Researcher: The target is a DUF3791 domain-containing protein from Bacteroides, possibly a single domain of it, and the binder is an antibody Fv.

Target sequence: MSLINQFNKIENMKAIYNHMKFIIKNDFPEIGVYLYVFQKGKCIADYLQDDSSLCKEVALEEYGVPMDIWQESEDN

Starting Fv: VH: EVQLVQSGAEVKKPGSSVKVSCKASGGTFSDYYISWVRQAPGQGLEWMGGIEGSTGRANYAQKFQGRVTITADESTSTAYMELSSLRSEDTAVYYCARREKNGKEPDIWGQGTLVTVSS VL: NFMLTQPHSVSESPGKTVTISCTRSSGSIGEFLVYWYQQRPGSAPTTVIYRDDERPSGVPDRFSGSIDSSSNSASLTISGLKTEDEADYYCQSHDRSTGALVFGGGTKLTVL

A model of the two together, with the target as the first chain:
């Protein structure tokens, strides 16, 4: 990560729930934030949202992920 | 039935610009990412960029950065792609394609717009 | 940055099965969803598989998609080939690091 990215870092978030891994990652900083869903190490869904809060809402609505279990993660 | 309807074919001179439109004939615009993809004669599909329908934010393939501008008008459910400084190698069919942001629908494609760049 | 490599062309007889591969050059194929498009001559592409293995309504169940982590590839399988299946086929995935959509080079399917 470059020095400028360190000062402007947008935090990635992770949750593990019901044998799935949920990653909120800013892959398109110009257009939004992705939620990725992994099962058995394989991506099974992605969701493009305006911000990380909306990604958490999608995870709750579609998969039942509690809002309070999200943790900061390194790009993974 | 939702369709993406693109503007008609164009013949352009080198150095000019072209603006192609892509109108959704029903459905919402805000739930979709709209891509622009071109295909030169006898060649494969090449992604140029796209636009997020609810925010109007766009991103671009590096090859086209600085020459392409993608915009959208949510009130008319129409996206636009403008390509400037046209060259003969820009002769292609230009497609728009719509992807539902939550993966609940398959992509749909416009019919394509032939842009011919000739002297 | 990565490439999706497809065979240039494949051919097979009516009634048989063909598999079109889509090999990812770097990073894991399984970390991103793969899409498949059919393009008949003179026509716009249409979706035959989305999200690795989902079929749109109206696409026959003889079309299927799969992911093989060991070969780092996705595959489109068309069983019971019909002459109407003759088309170009493209895979597509997402480059998370650059935000680009990446298409494979395309495969011309001939049904003989």
């Amino acid at each position: 990560m470059s020095l400028i990215n360190q000062f402007n870092k947008i935090e990635n978030m992770k949750a593990i729930y019901n044998h799935m891994k949920f990653i909120i990652k800013n892959d398109f900083p110009e257009i939004g934030v992705y939620l990725y869903v992994f099962q058995k190490g394989k991506c099974i869904a992605d969701y493009l949202q305006d911000d990380s809060s909306l990604c958490k809402e999608v995870a709750l609505e579609e998969y039942g992920v509690p809002m309070d279990i999200w943790q900061e993660s390194e790009d993974n | 039935e939702v369709q993406l309807v693109q503007s008609g074919a164009e013949v352009k001179k080198p150095g000019s610009s072209v603006k192609v439109s892509c109108k959704a004939s029903g459905g919402t615009f805000s739930d979709y990412y709209i891509s622009w993809v071109r295909q030169a004669p006898g060649q494969g599909l090449e992604w140029m960029g796209g636009i997020e329908g609810s925010t109007g934010r766009a991103n671009y393939a590096q090859k086209f950065q600085g020459r392409v501008t993608i915009t959208a008008d949510e009130s008319t459910s129409t996206a636009y792609m403008e390509l400037s400084s046209l060259r003969s190698e820009d002769t292609a069919v230009y497609y728009c394609a719509r992807r539902e942001k939550n993966g609940k629908e398959p992509d749909i494609w416009g019919q394509g717009t032939l842009v011919t760049v000739s002297s | 940055n990565f490439m999706l490599t497809q065979p240039h062309s494949v051919s097979e007889s009516p009634g048989k099965t063909v598999t079109i591969s889509c090999t990812r050059s770097s990073g894991s194929i399984g970390e991103f969803l793969v899409y498949w498009y059919q393009q008949r001559p003179g026509s716009a592409p249409t979706t035959v598989i989305y999200r690795d293995d989902e079929r749109p309504s109206g696409v026959p169940d003889r079309f299927s998609g799969s992911i093989d982590s060991s070969s780092n590839s996705a595959s489109l399988t068309i069983s019971g080939l019909k002459t109407e299946d003759e088309a170009d086929y493209y895979c597509q995935s997402h480059d998370r690091s650059t935000g680009a959509l990446v298409f494979g080079g395309g495969t011309k399917l001939t049904v003989l």

Where is the site?

Modeller: It spans strands, including target Lys42 to Gln49, and loops, including Phe28 to Gly32. All structures and binding effects here are computed, not measured. Binder residues carry H: for heavy chain or L: for light, target residues have no prefix, and numbering is sequential along each chain.

Researcher: H:Glu52, in CDR-H2, sits close to Asp50. What does H:Glu52Leu do?

Modeller: It is predicted to strengthen binding greatly and becomes the running best. The leucine rests against Leu48, and H:Lys101 gains a salt bridge with Asp50. Trading repulsion between acids for hydrophobic contact probably explains the gain.

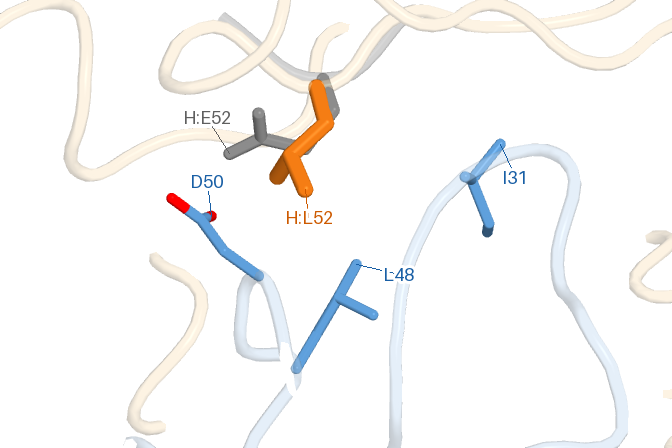
H:Glu52Leu near Ile31, Leu48 and Asp50, with the old side chain gray, the new one orange and target residues blue. Dashes in these pictures mark polar contacts in a single prediction; the description keeps to bonds found in a majority of the models.

Researcher: H:Arg57, in CDR-H2, leans on Ile31, while H:Gly103, in CDR-H3, grazes Asp46. How about H:Arg57Ala/H:Gly103Asp?

Modeller: That mutant comes out far behind in the prediction. Alanine still reaches Ile31, but the new aspartate lies near Asp46. Repulsion is plausible, though neither substitution is isolated.

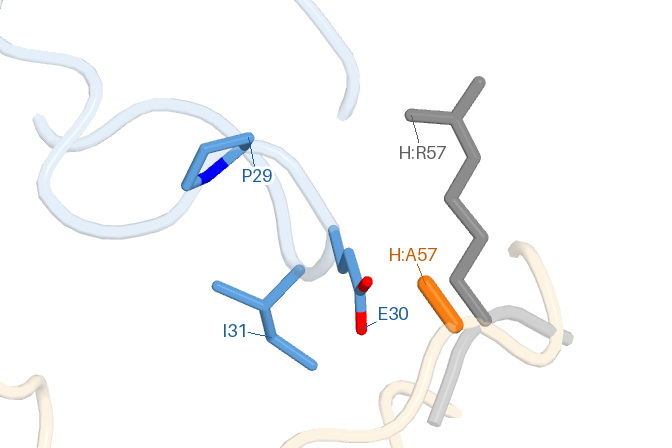
H:Arg57Ala beside Pro29, Glu30 and Ile31.

Researcher: And H:Tyr33Trp/L:Leu33Val? The CDR-H1 tyrosine contacts Ile31, and the CDR-L1 leucine lies along Cys43, Ile44 and Ala45.

Modeller: Predicted binding weakens sharply. No reliable arrangement of the complex emerges, so contacts cannot show whether the larger ring or the shorter valine is responsible.

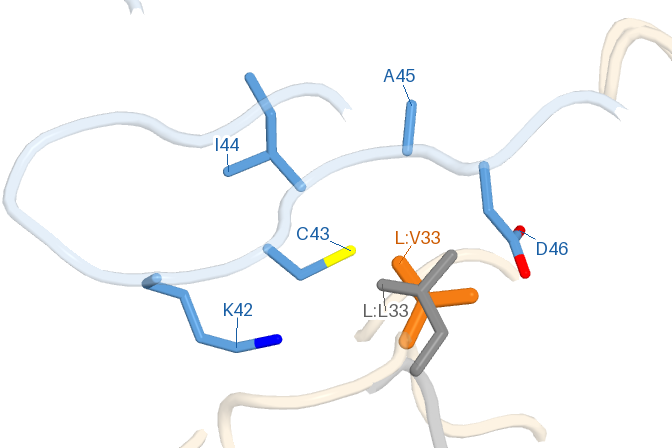
L:Leu33Val with the target strand from Lys42 to Asp46.

Researcher: L:Glu31, in CDR-L1, only brushes Phe38 and Cys43. What happens with L:Glu31Ser?

Modeller: The prediction is about level, so glutamate stays. Serine makes the same faint contacts, suggesting that this side chain contributes little.

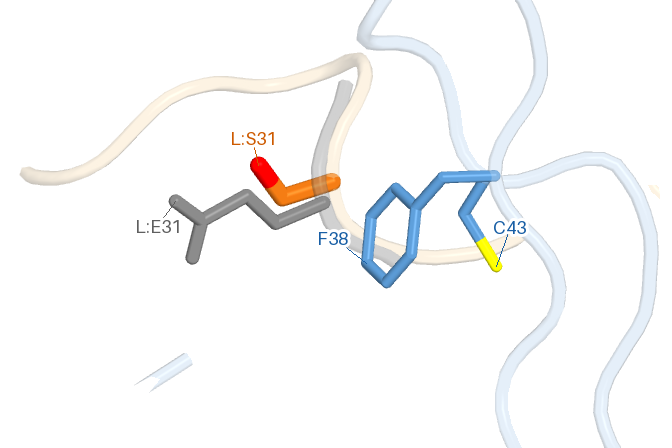
L:Glu31Ser near Phe38 and Cys43.

Researcher: H:Ala58Tyr/L:Leu33Lys changes a CDR-H2 alanine that skims Glu30 and Ile31, plus the leucine on Cys43 to Ala45. How does it fare?

Modeller: It is predicted to diminish binding greatly, and its placement is uncertain. A charge may be costly where leucine covers the strand, but the bulky tyrosine could also matter.

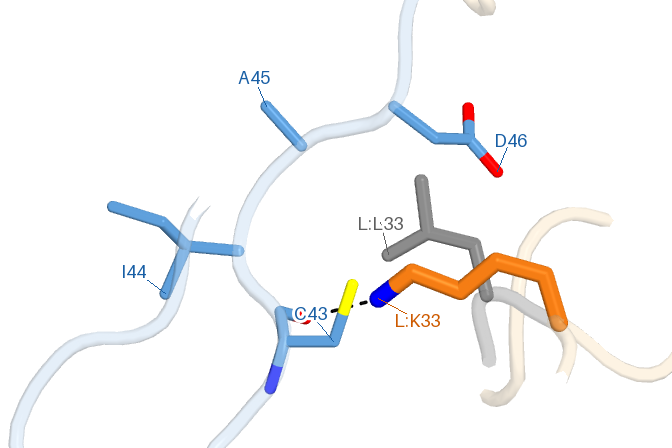
L:Leu33Lys alongside Cys43 to Asp46.

Researcher: What about H:Arg57Lys/H:Lys101Gln? The arginine touches Ile31. The CDR-H3 lysine rests on Leu48, shares a backbone hydrogen bond with it, and pairs with Asp50.

Modeller: This one comes out behind in the prediction. H:Lys57 touches Glu30 and Ile31. Glutamine keeps the backbone pairing and adds a hydrogen bond to the Leu48 backbone, but loses the packing and salt bridge, which may account for the decline.

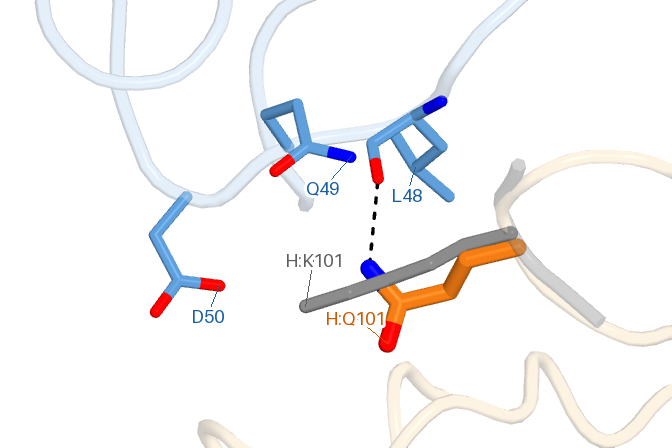
H:Lys101Gln with Leu48, Gln49 and Asp50.

Researcher: L:Gly99, in CDR-L3, just reaches Phe28. Does L:Gly99Tyr change anything?

Modeller: Predicted binding is essentially unchanged, and glycine stays. Tyrosine settles against Phe28 while L:His94 loses contact with Tyr34, so the effects may cancel.

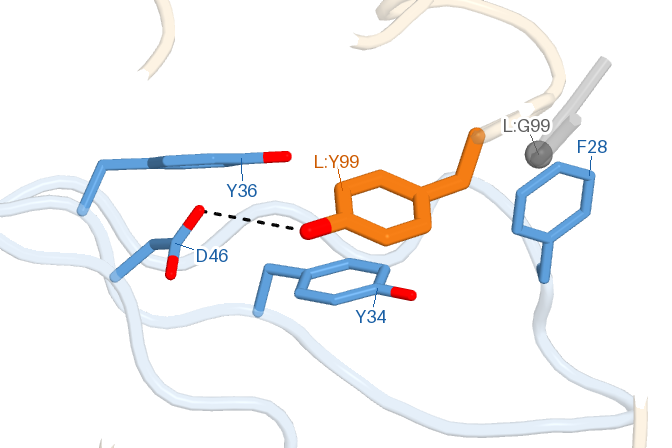
L:Gly99Tyr with Phe28, Tyr34, Tyr36 and Asp46.

Researcher: In the same loop, L:His94 contacts Phe28 and Tyr34, and L:Arg96 lies against Tyr36 and the similarly charged Lys25. What of L:His94Met/L:Arg96Leu?

Modeller: The pair is predicted to boost binding and joins H:Glu52Leu in the running best. Methionine meets Tyr34 and Tyr36, and leucine meets Tyr36. Elsewhere, H:Thr55 gains a hydrogen bond to the Ile31 backbone, and L:Phe32 gains contact with Asp46. Nonpolar side chains probably suit these aromatic rings while relieving repulsion from Lys25, though the credit cannot be divided.

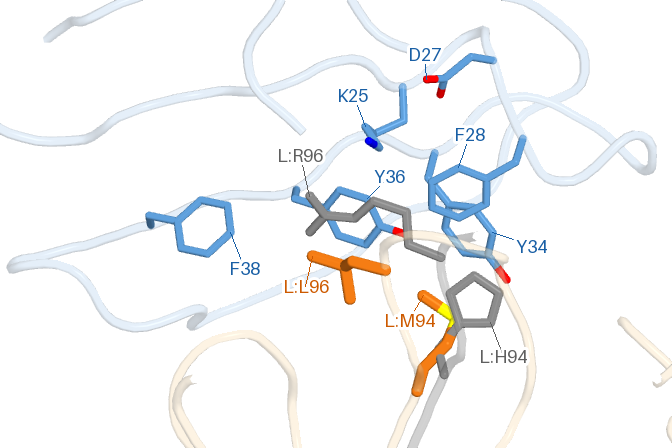
L:His94Met/L:Arg96Leu with Lys25, Phe28, Tyr34 and Tyr36.

Researcher: How does L:Leu33Ile compare, changing only the leucine along Cys43 to Ala45?

Modeller: It falls behind the running best in the prediction. Isoleucine touches the same residues, but L:Phe32 loses Asp46. Branching nearer the backbone may disturb the loop, suggesting that shape matters as well as hydrophobicity.

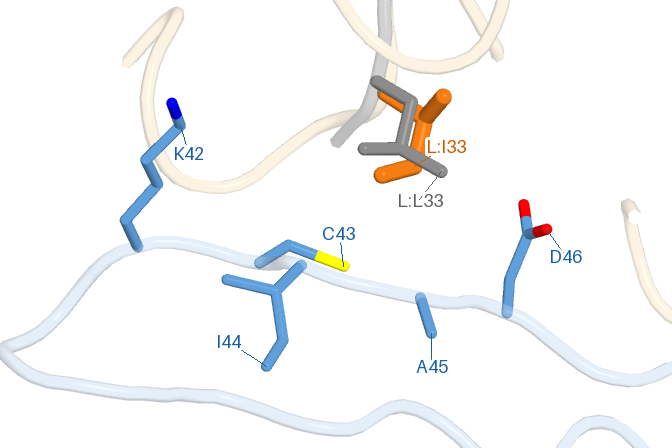
L:Leu33Ile beside Lys42 to Asp46.

Researcher: In CDR-L1, L:Gly30 shares a backbone hydrogen bond with Cys43, and L:Phe32 contacts Tyr36 and Asp46. What does L:Gly30Trp/L:Phe32Lys give?

Modeller: It is predicted to weaken binding. Tryptophan keeps the backbone bond and reaches Lys42, and H:Arg57 gains a hydrogen bond to the Pro29 backbone. The new lysine retains Tyr36 but not Asp46, so losing the phenyl ring may outweigh those additions, although tryptophan could carry its own cost.

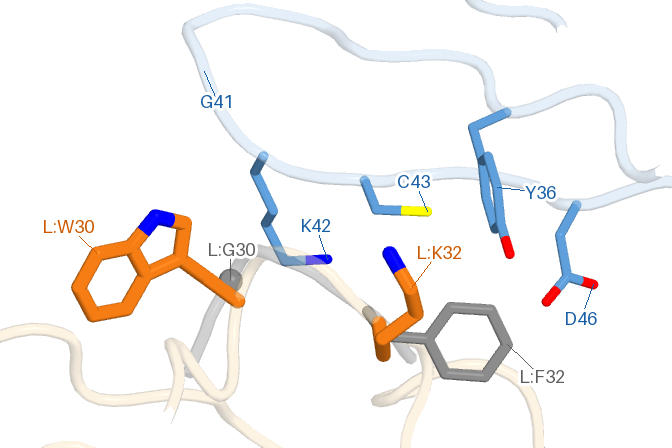
L:Gly30Trp/L:Phe32Lys with Tyr36, Lys42, Cys43 and Asp46.

Researcher: H:Arg57 now hydrogen-bonds to the Glu30 backbone besides touching Ile31, and L:Gly99 grazes Phe28. And H:Arg57Tyr/L:Gly99Glu?

Modeller: The prediction puts it far behind. The modelled complex is too uncertain for contacts to explain why.

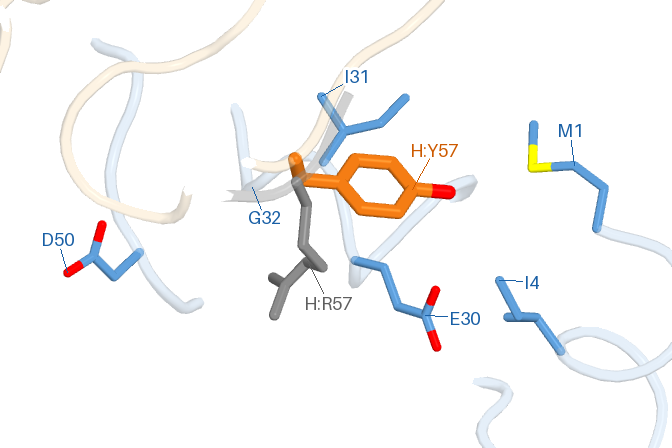
H:Arg57Tyr with Glu30, Ile31, Gly32 and Asp50.

Researcher: What about H:Gly103Tyr alone, at the glycine that brushes Asp46?

Modeller: Predicted binding diminishes steeply, with no dependable pose. Since the aspartate mutant here also fares poorly, the loop may need glycine's small size or backbone flexibility.

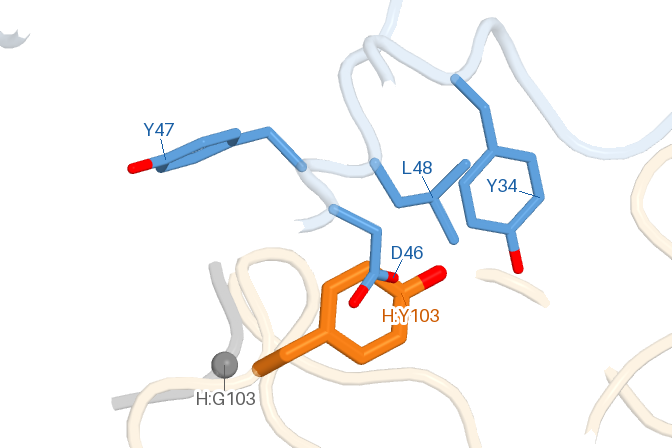
H:Gly103Tyr laid onto the earlier design's pose, with Tyr34, Asp46, Tyr47 and Leu48.

Researcher: L:Gly30Asn/L:Leu96Ile replaces the glycine bonded to Cys43 and the leucine on Tyr36. Where does it land?

Modeller: It comes out ahead in the prediction, and both substitutions enter the running best. Asparagine keeps the Cys43 bond and leans on Lys42, isoleucine stays on Tyr36, and L:Phe32 gains a backbone hydrogen bond to Lys42. Closer engagement of Lys42 may help, but the tryptophan mutant touches it too, and isoleucine's share is unknown.

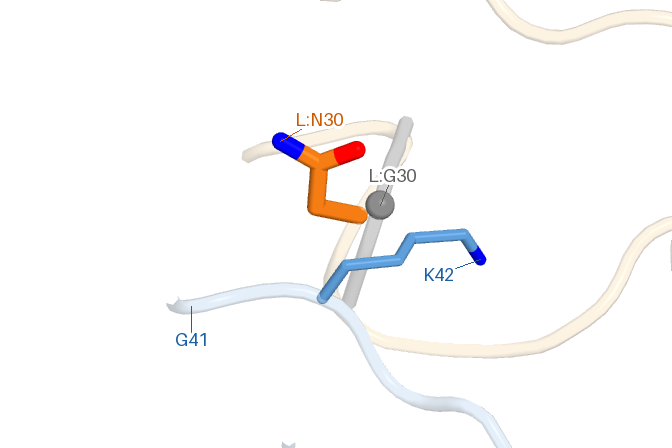
L:Gly30Asn beside Gly41 and Lys42.

Researcher: With that asparagine against Lys42 and Cys43, and L:Leu33 along Cys43 to Ala45, what does L:Asn30Asp/L:Leu33Tyr do?

Modeller: It is predicted to weaken binding greatly, leaving no trustworthy contacts to read. Tyrosine may fit poorly where leucine sits, consistent with the other replacements there, but aspartate may contribute.

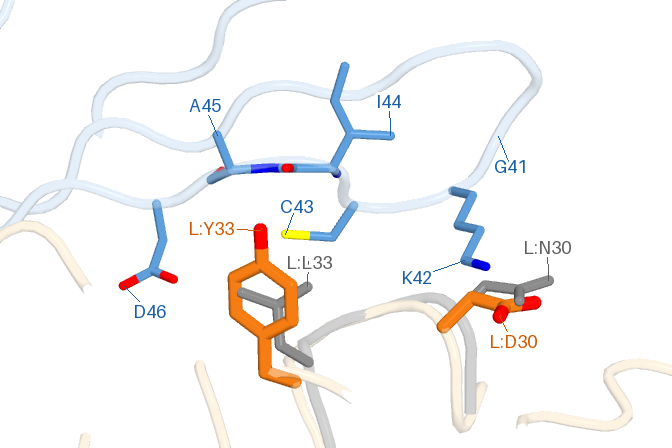
L:Asn30Asp/L:Leu33Tyr along Gly41 to Asp46.

Researcher: H:Thr55, in CDR-H2, bonds to the Ile31 backbone and touches Asp50, while L:Gly99 now skims Pro29. How about H:Thr55Arg/L:Gly99Trp?

Modeller: That mutant is predicted to diminish binding. Arginine hydrogen-bonds to the Pro29 and Asp50 backbones, and tryptophan covers Phe28, Ile31, Gly32 and Tyr34. Other contacts appear too, but H:Tyr33, H:Leu52 and H:Arg57 all lose Ile31. The new contacts seem not to repay that loss.

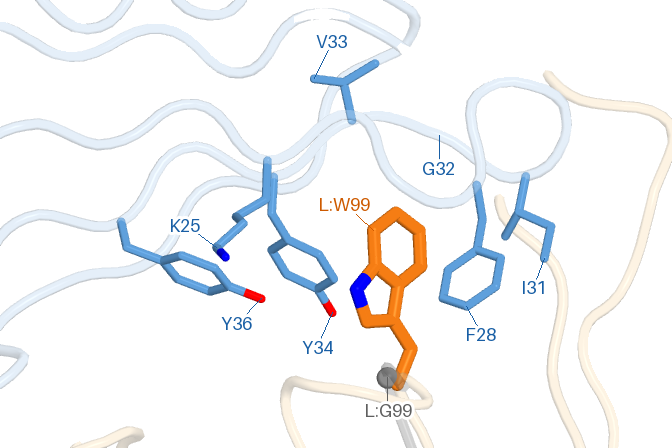
L:Gly99Trp with Phe28, Ile31, Gly32 and Tyr34.

Researcher: And H:Gly50Trp/L:Met94Ile? The CDR-H2 glycine has no consistent target contact, and the methionine lies on Tyr34 and Tyr36.

Modeller: It comes out far behind in the prediction. Tryptophan reaches Ile31 and Leu48, but H:Tyr33 and H:Thr55 lose their hold on Ile31, and isoleucine makes no lasting contact. Crowding around Ile31 and losing the target tyrosines probably outweigh new salt bridges from H:Lys101 to Asp50 and H:Lys104 to Glu62.

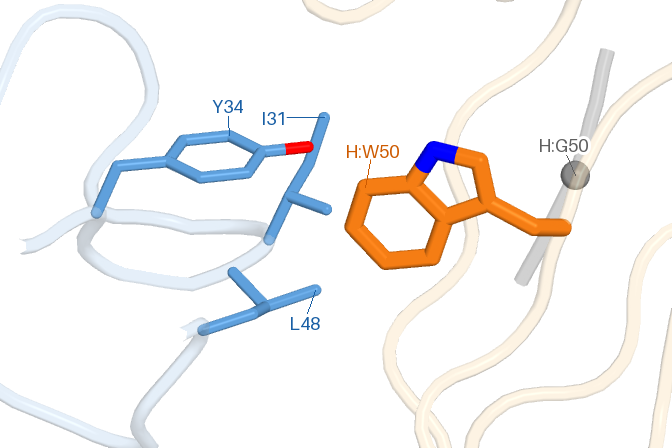
H:Gly50Trp with Ile31, Tyr34 and Leu48.

Researcher: Which design is best overall?

Modeller: Relative to the start, it is H:Glu52Leu/L:Gly30Asn/L:His94Met/L:Arg96Ile. It comes out far ahead of the start in the prediction, with a confidently modelled interface.

Final Fv: VH: EVQLVQSGAEVKKPGSSVKVSCKASGGTFSDYYISWVRQAPGQGLEWMGGILGSTGRANYAQKFQGRVTITADESTSTAYMELSSLRSEDTAVYYCARREKNGKEPDIWGQGTLVTVSS VL: NFMLTQPHSVSESPGKTVTISCTRSSGSINEFLVYWYQQRPGSAPTTVIYRDDERPSGVPDRFSGSIDSSSNSASLTISGLKTEDEADYYCQSMDISTGALVFGGGTKLTVL

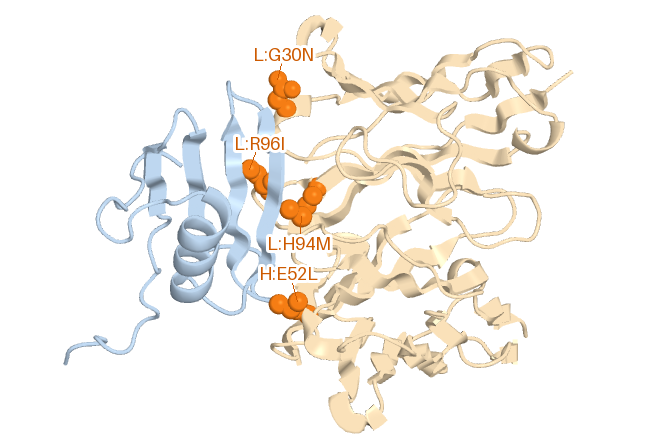
The whole final complex, with the target pale blue, the binder pale orange and side chains that differ from the start as orange spheres.

Researcher: What does this target want from a binder?

Modeller: The predictions favor hydrophobic side chains of the appropriate shape: H:Tyr33 and H:Leu52 on Ile31 and Leu48, L:Met94 and L:Ile96 on the Tyr34 and Tyr36 patch, and specifically leucine at L:33 along Cys43 to Ala45. They also favor keeping aromatic L:Phe32 against Tyr36 and Asp46.

Polar contacts surround these. H:Lys101 and L:Asn30 pair backbone to backbone with Leu48 and Cys43, H:Thr55 and H:Arg57 hydrogen-bond to the Ile31 loop, and L:Asp52, never varied, forms a salt bridge with Lys42.

The predictions argue against like charges near Asp50, and probably near Asp46 and Lys25, against replacing H:Gly103, and against bulky additions that displace existing contacts with Ile31. Preferences drawn from paired substitutions are less certain than those isolated at H:52, H:103 and L:33.